Substitutions in a nanobody against an Mrr-like domain

The surface covered by the binder comprised the end of a helix, the turn and strand residues beside it, and a long loop bearing both hydrophobic and acidic side chains. It belonged to a bacterial protein containing a restriction system Mrr-like N-terminal domain, and the binder was a 118-residue nanobody. All structures and binding outcomes were computed, and none was measured.

Target sequence: MADKNDLKSWIVEALAAMGGHAHWVAVARHIWATHEADLRESGDLFYTWQYQLGWAAQVLRDEGRIDKPGRGNWTLRDPLAGGQEPAKGA

Starting nanobody: EVQLLESGGGEVQPGGSLRLSCAASGFTVSDAIMHWYRQAPGKQREWVSTILPDGSTFYAESVKGRFTISRDNAKNTLYLQMSSLRAEDTAVYYCARRRRDNPSRKVWGQGTLVTVKP

Residues were numbered sequentially along each chain, not by an antibody scheme. In the starting model, the nanobody's second binding loop, CDR2, lay against the target helix, while CDR1 and CDR3 met the turn and the long loop. Each trial made substitutions in the best design so far, the incumbent.

Trial 1 made G26Q+I33L in CDR1. Gly26 had no steady contact with the target, while Ile33 rested on target Leu76 and Asp78. Once the pair was introduced, the predicted interaction was greatly strengthened, and the variant became the incumbent. Leu33 kept the same partners, and Gln26 found no steady one. Binder Arg98 gained hydrogen bonds to the backbone of target Gly20 and Leu76, while binder Trp47 lost its hydrogen bond and Lys106 its packing. These contacts did not clearly explain the gain.

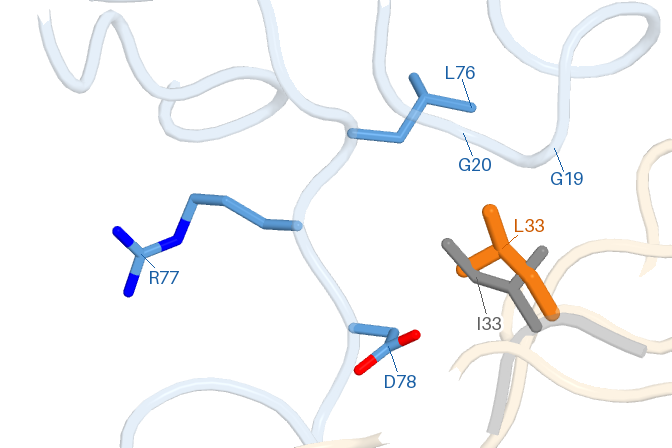
I33L near target Gly19, Gly20 and Leu76 to Asp78, with the old side chain gray, the new one orange and target residues blue. Dashes in these pictures mark polar contacts in a single prediction; a bond that most other predictions lack is treated as absent in the text.

Trial 2 made R97M+R100L in CDR3. Both arginines touched target Leu80, and Arg100 formed a salt bridge with target Glu85. Were the binder to take on this pair, the expected result would be a large loss of binding. The variant could not be placed reliably on the target. Removing positive charge beside an acidic loop was a likely cause, though neither substitution could be singled out.

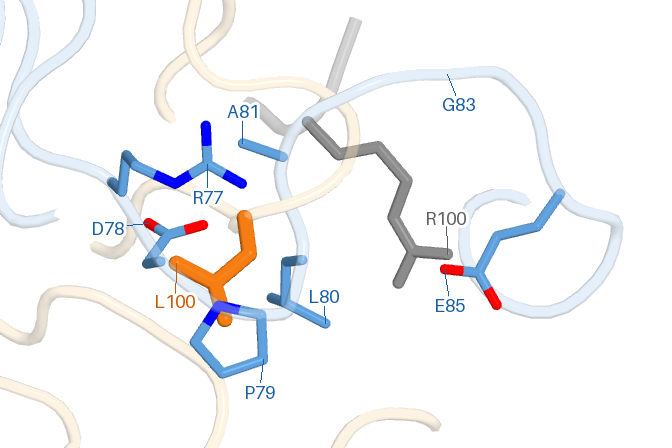
R100L near target Asp78, Leu80 and Glu85, with the variant laid onto the earlier design's pose.

Trial 3 made D31H+T50Y. Asp31 in CDR1 lay against target Pro79 and Leu80, and Thr50 in CDR2 touched target Ala16 and hydrogen-bonded to its backbone. The modelled interface afterward was far less stable. No dependable pose emerged. Tyrosine may have been too bulky for a site so close to the helix, but His31 could also have contributed.

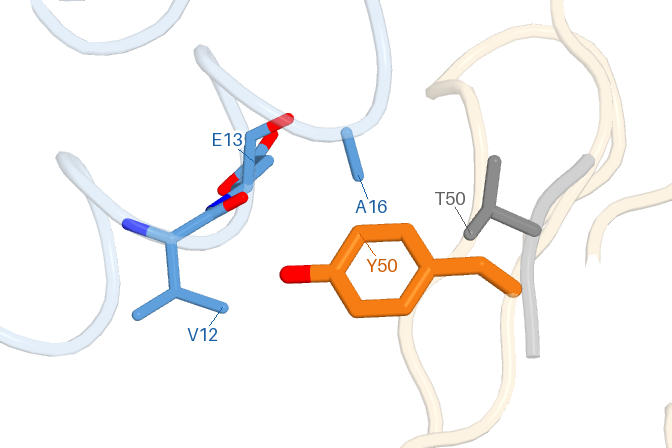
T50Y beside target Val12, Glu13 and Ala16.

Trial 4 made L33I, restoring the original CDR1 residue where leucine touched target Leu76 and Asp78. This substitution yielded a tighter predicted binder, which became the incumbent and carried only G26Q forward. Ile33 had the same partners. Binder Trp47 regained its hydrogen bond to target Ala16, and binder Lys106 returned to target Gly19, while binder Arg98 exchanged its backbone hydrogen bonds for contact with target Ala81. The β-branched isoleucine perhaps seated the surrounding residues better.

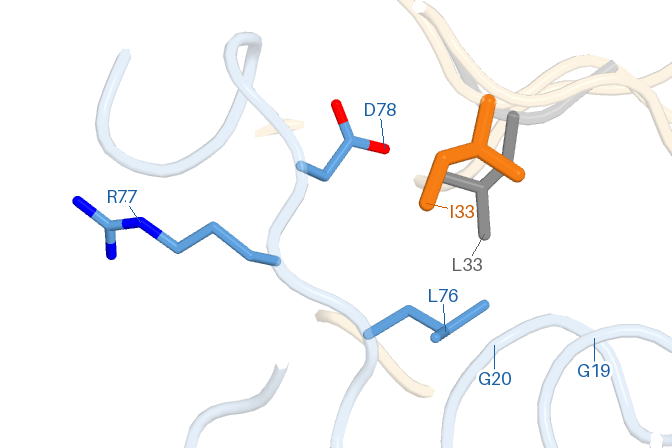
L33I near target Gly19, Gly20 and Leu76 to Asp78.

Trial 5 made T50I+R98T. Thr50 hydrogen-bonded to target Ala16, and Arg98 in CDR3 lay along target Asp78 and Ala81. Once both were replaced, the computed interaction was severely undermined. Ile50 still touched Ala16 but had no hydroxyl for the bond, and Thr98 only grazed target Gly19. Binder Phe27, Ala32 and Arg97 also parted from target Leu80, suggesting that the disturbance spread beyond the substituted sites.

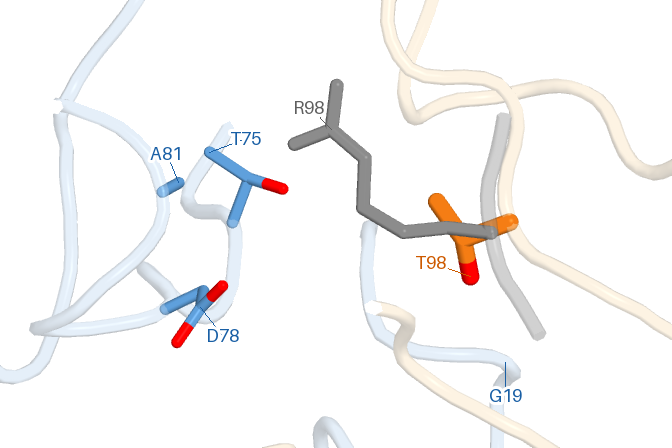
R98T with target Gly19, Thr75, Asp78 and Ala81.

Trial 6 made Q26E+R97H. In this incumbent, Gln26 touched target Pro86, and Arg97 both contacted target Leu80 and paired with target Glu85. Adopting these substitutions was predicted to bring a large loss of binding. The model offered no trustworthy arrangement of the complex. Both changes made the binder more negative, which probably suited the acidic loop poorly.

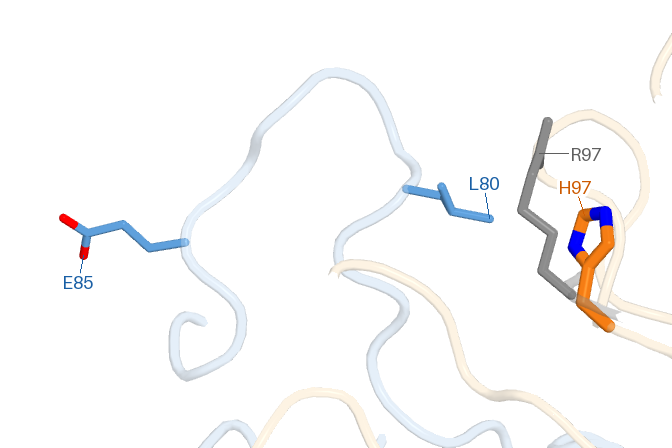
R97H beside target Leu80 and Glu85.

Trial 7 made P53A+R99P. Pro53 in CDR2 sat against target Pro79, and Arg99 in CDR3 against target Glu85. The resulting interface was predicted to be much less stable. Ala53 still reached Pro79, but Pro99 scarcely met Glu85. Despite new hydrogen bonds to target Gly19, binder Arg97 lost target Leu80 and binder Arg98 lost target Asp78. Proline restricts the backbone and may have reshaped CDR3, although its effect was not isolated.

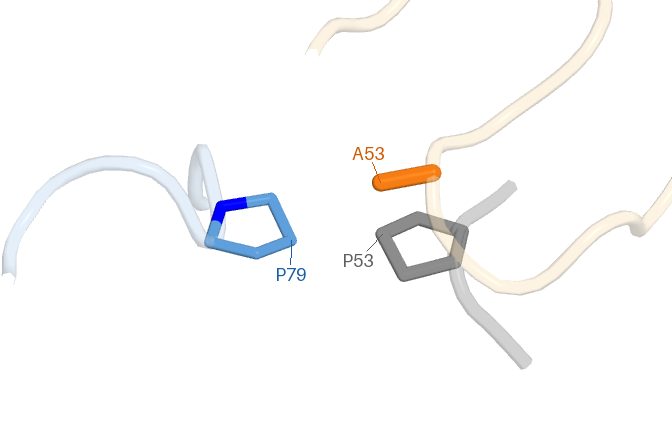
P53A beside target Pro79.

Trial 8 made D31S+H35V in CDR1. Asp31 now only brushed target Asp78, Pro79 and Leu80, whereas His35 rested on target Gly19. Applied to the incumbent, the pair yielded a far looser binder in the prediction. Its position on the target was uncertain. Glycine leaves the backbone exposed for a ring to cover, and valine was possibly too short to do so, but a role for Ser31 could not be excluded.

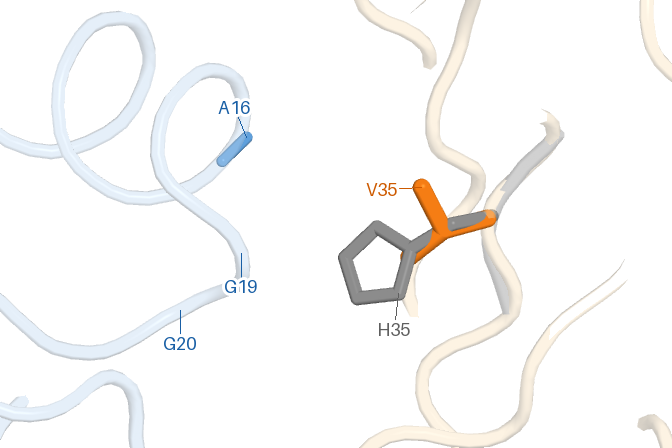
H35V near target Ala16, Gly19 and Gly20, with the variant laid onto the earlier design's pose.

Trial 9 made F58Y+R97K. Phe58 in CDR2 covered Val12, Glu13 and Ala16 of the target helix, and Arg97 engaged target Leu80 and Glu85. With these changes made, the modelled interaction was badly undermined. Tyr58 retained the helix contacts, and Lys97 kept the salt bridge but left Leu80. Binder Phe27 also left that leucine, and binder Gln3 and Gln26 left target Pro86. The losses pointed toward the target's long loop, without clearing Tyr58.

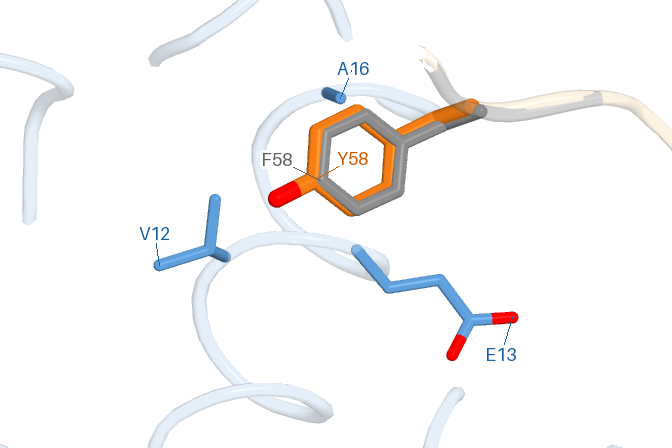
F58Y against target Val12, Glu13 and Ala16.

Trial 10 made R99G, at a CDR3 residue that leaned on target Glu85. Were the binder to adopt it, a large loss of binding would be expected. Gly99 made no steady contact, binder Gln3 and Gln26 lost target Pro86, and binder Trp47 lost its hydrogen bond to target Ala16. Like proline earlier, glycine removed a positive side chain and altered backbone freedom, and either effect could have mattered.

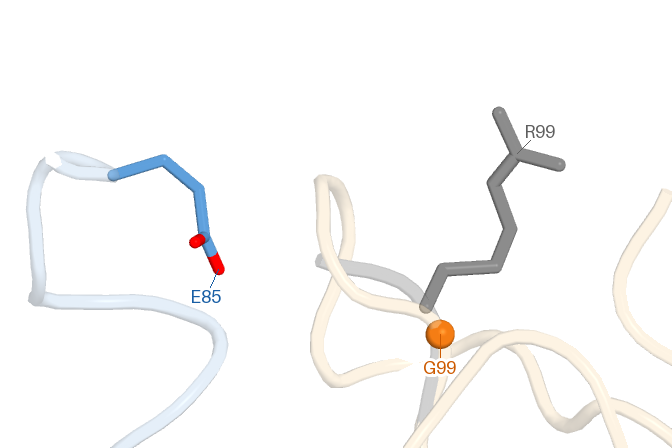
R99G beside target Glu85.

Trial 11 made R98N+R100E. Arg98 touched target Asp78 and Ala81. Arg100 lay across target Leu80, Gly83 and Glu85, formed a salt bridge with that glutamate, and hydrogen-bonded through its own backbone to target Gly82 and Glu85. The computed interface after the exchange was far less stable. No pose could be assigned with confidence. Repulsion between the new glutamate and the acidic loop was plausible, as was a cost from losing Arg98.

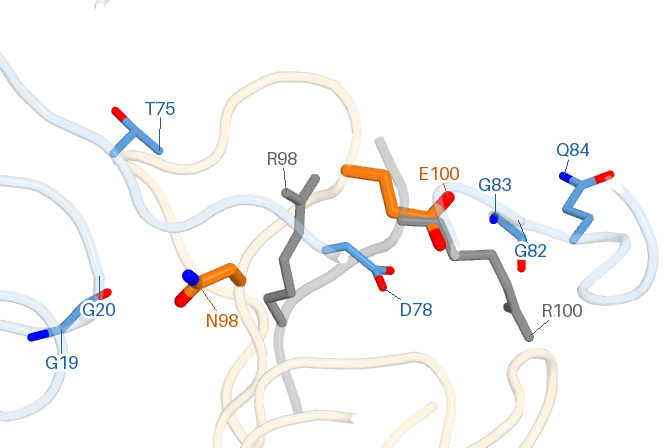
R98N+R100E with target Gly19, Gly20, Thr75, Asp78 and Gly82 to Gln84.

Trial 12 made R100Q, replacing the arginine that spanned target Leu80 to Glu85 with a neutral, polar residue. It yielded a much looser predicted binder. Gln100 barely reached target Leu80 and Ala81, binder Arg97 lost its salt bridge, and the contacts with target Pro86 disappeared. A new salt bridge from binder Lys64 to target Glu13 did not compensate. Position 100 apparently needed arginine's charge and length, consistent with the leucine and glutamate variants.

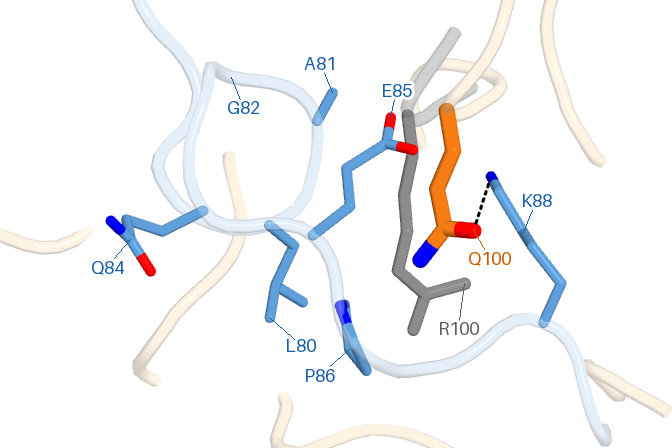
R100Q near target Leu80, Ala81, Glu85 and Pro86.

Trial 13 made R97K alone, at the arginine touching target Leu80 and Glu85. Once it was made, the predicted interaction was greatly weakened. Lys97 again held the salt bridge without touching Leu80, and binder Phe27 and Ala32 lost that leucine too, although binder Asp31 gained it. Charge alone therefore seemed insufficient, perhaps because lysine lacks arginine's broad, flat guanidinium group. This substitution could have accounted for trial 9 without any harm from Tyr58.

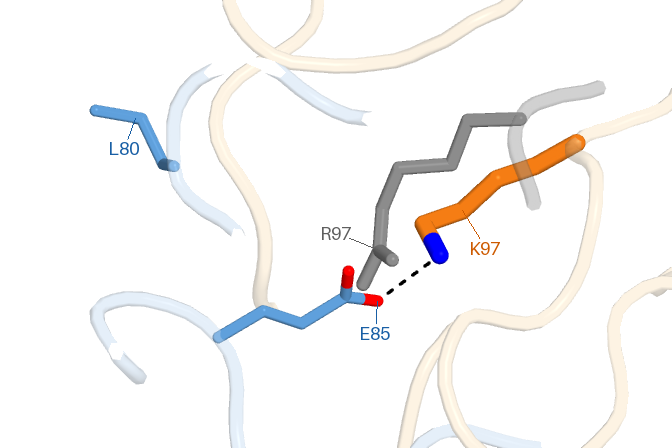
R97K beside target Leu80 and Glu85.

Trial 14 made R97N, placing a short amide at the same site against target Leu80 and Glu85. Taking it on was expected to cost the binder much of its affinity. The variant found no reliable placement. Asparagine presumably offered neither the reach for the leucine nor the charge for the glutamate.

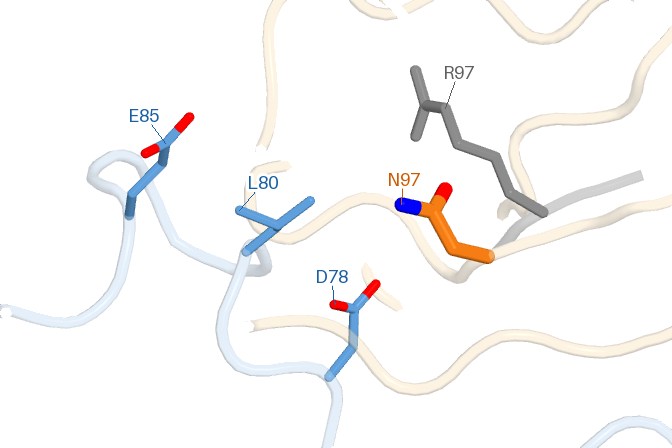
R97N near target Asp78, Leu80 and Glu85.

Trial 15 made R97H+R98H, replacing arginines that together touched target Asp78, Leu80, Ala81 and Glu85. The modelled interface afterward was less stable. The nanobody adopted a different pose, in which His97 had no steady partner and His98 touched target Ala17 and hydrogen-bonded to its backbone. The shorter, mostly neutral histidines probably could not hold the acidic loop, though the shift made individual contacts hard to compare.

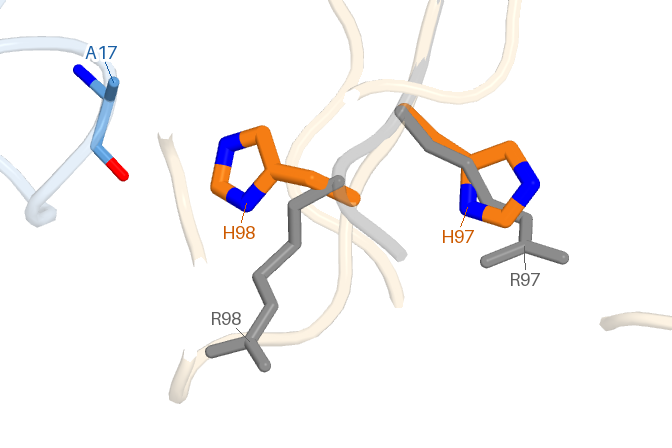
R97H+R98H near target Ala17, with the old binder laid onto the new pose.

Trial 16 made K106E in CDR3, where lysine rested on target Gly19. Applied to this binder, it yielded far looser predicted binding. The complex could not be modelled with confidence. Contact with a glycine hardly explained so large an effect, and the added negative charge may have been unfavorable near an acidic site.

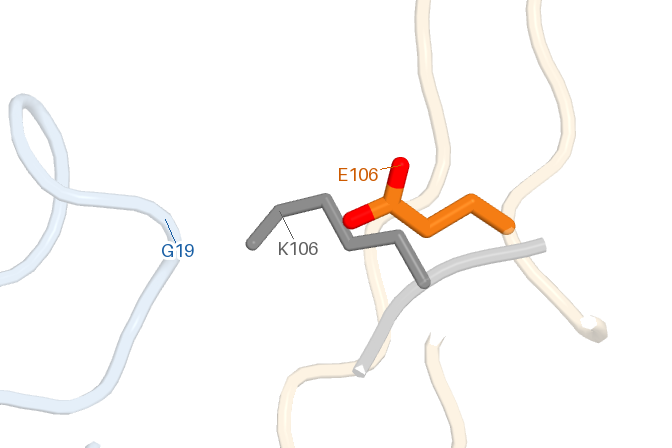
K106E beside target Gly19.

The best design overall was that of trial 4, which differed from the start only by G26Q and was predicted to bind far better, with a confidently modelled interface. Binder Gln26 and framework Gln3 touched target Pro86, and binder Arg97 had gained a salt bridge to target Glu85. Because Gln26 had no steady contact in trial 1, part of its benefit may have been indirect, perhaps through a less flexible CDR1.

Final nanobody: EVQLLESGGGEVQPGGSLRLSCAASQFTVSDAIMHWYRQAPGKQREWVSTILPDGSTFYAESVKGRFTISRDNAKNTLYLQMSSLRAEDTAVYYCARRRRDNPSRKVWGQGTLVTVKP

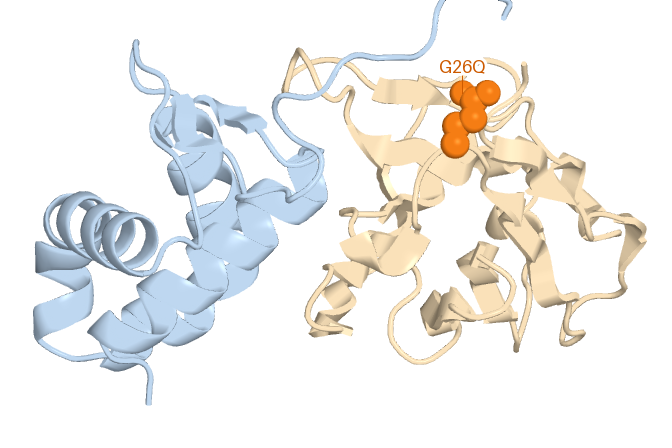
The final complex, with the target pale blue, the binder pale orange and the changed side chain, Gln26, as orange spheres.

The predictions favored a binder that held the target's long loop with arginines at positions 97 to 100, supplying packing around target Leu80 and positive charge near target Asp78 and Glu85. Single substitutions supported this at 97, 99 and 100, whereas Arg98 was changed only in pairs. They also favored glutamine over glycine at 26, isoleucine over leucine at 33, and lysine over glutamate at 106. On the target's helix and turn, the models used the rings of binder His35, Trp47 and Phe58 and the small hydroxyl side chain of Thr50, though none was tested alone. The changes to avoid, by these predictions, were acidic substitutions in CDR3 and any of the tested replacements for its arginine run, even lysine at 97.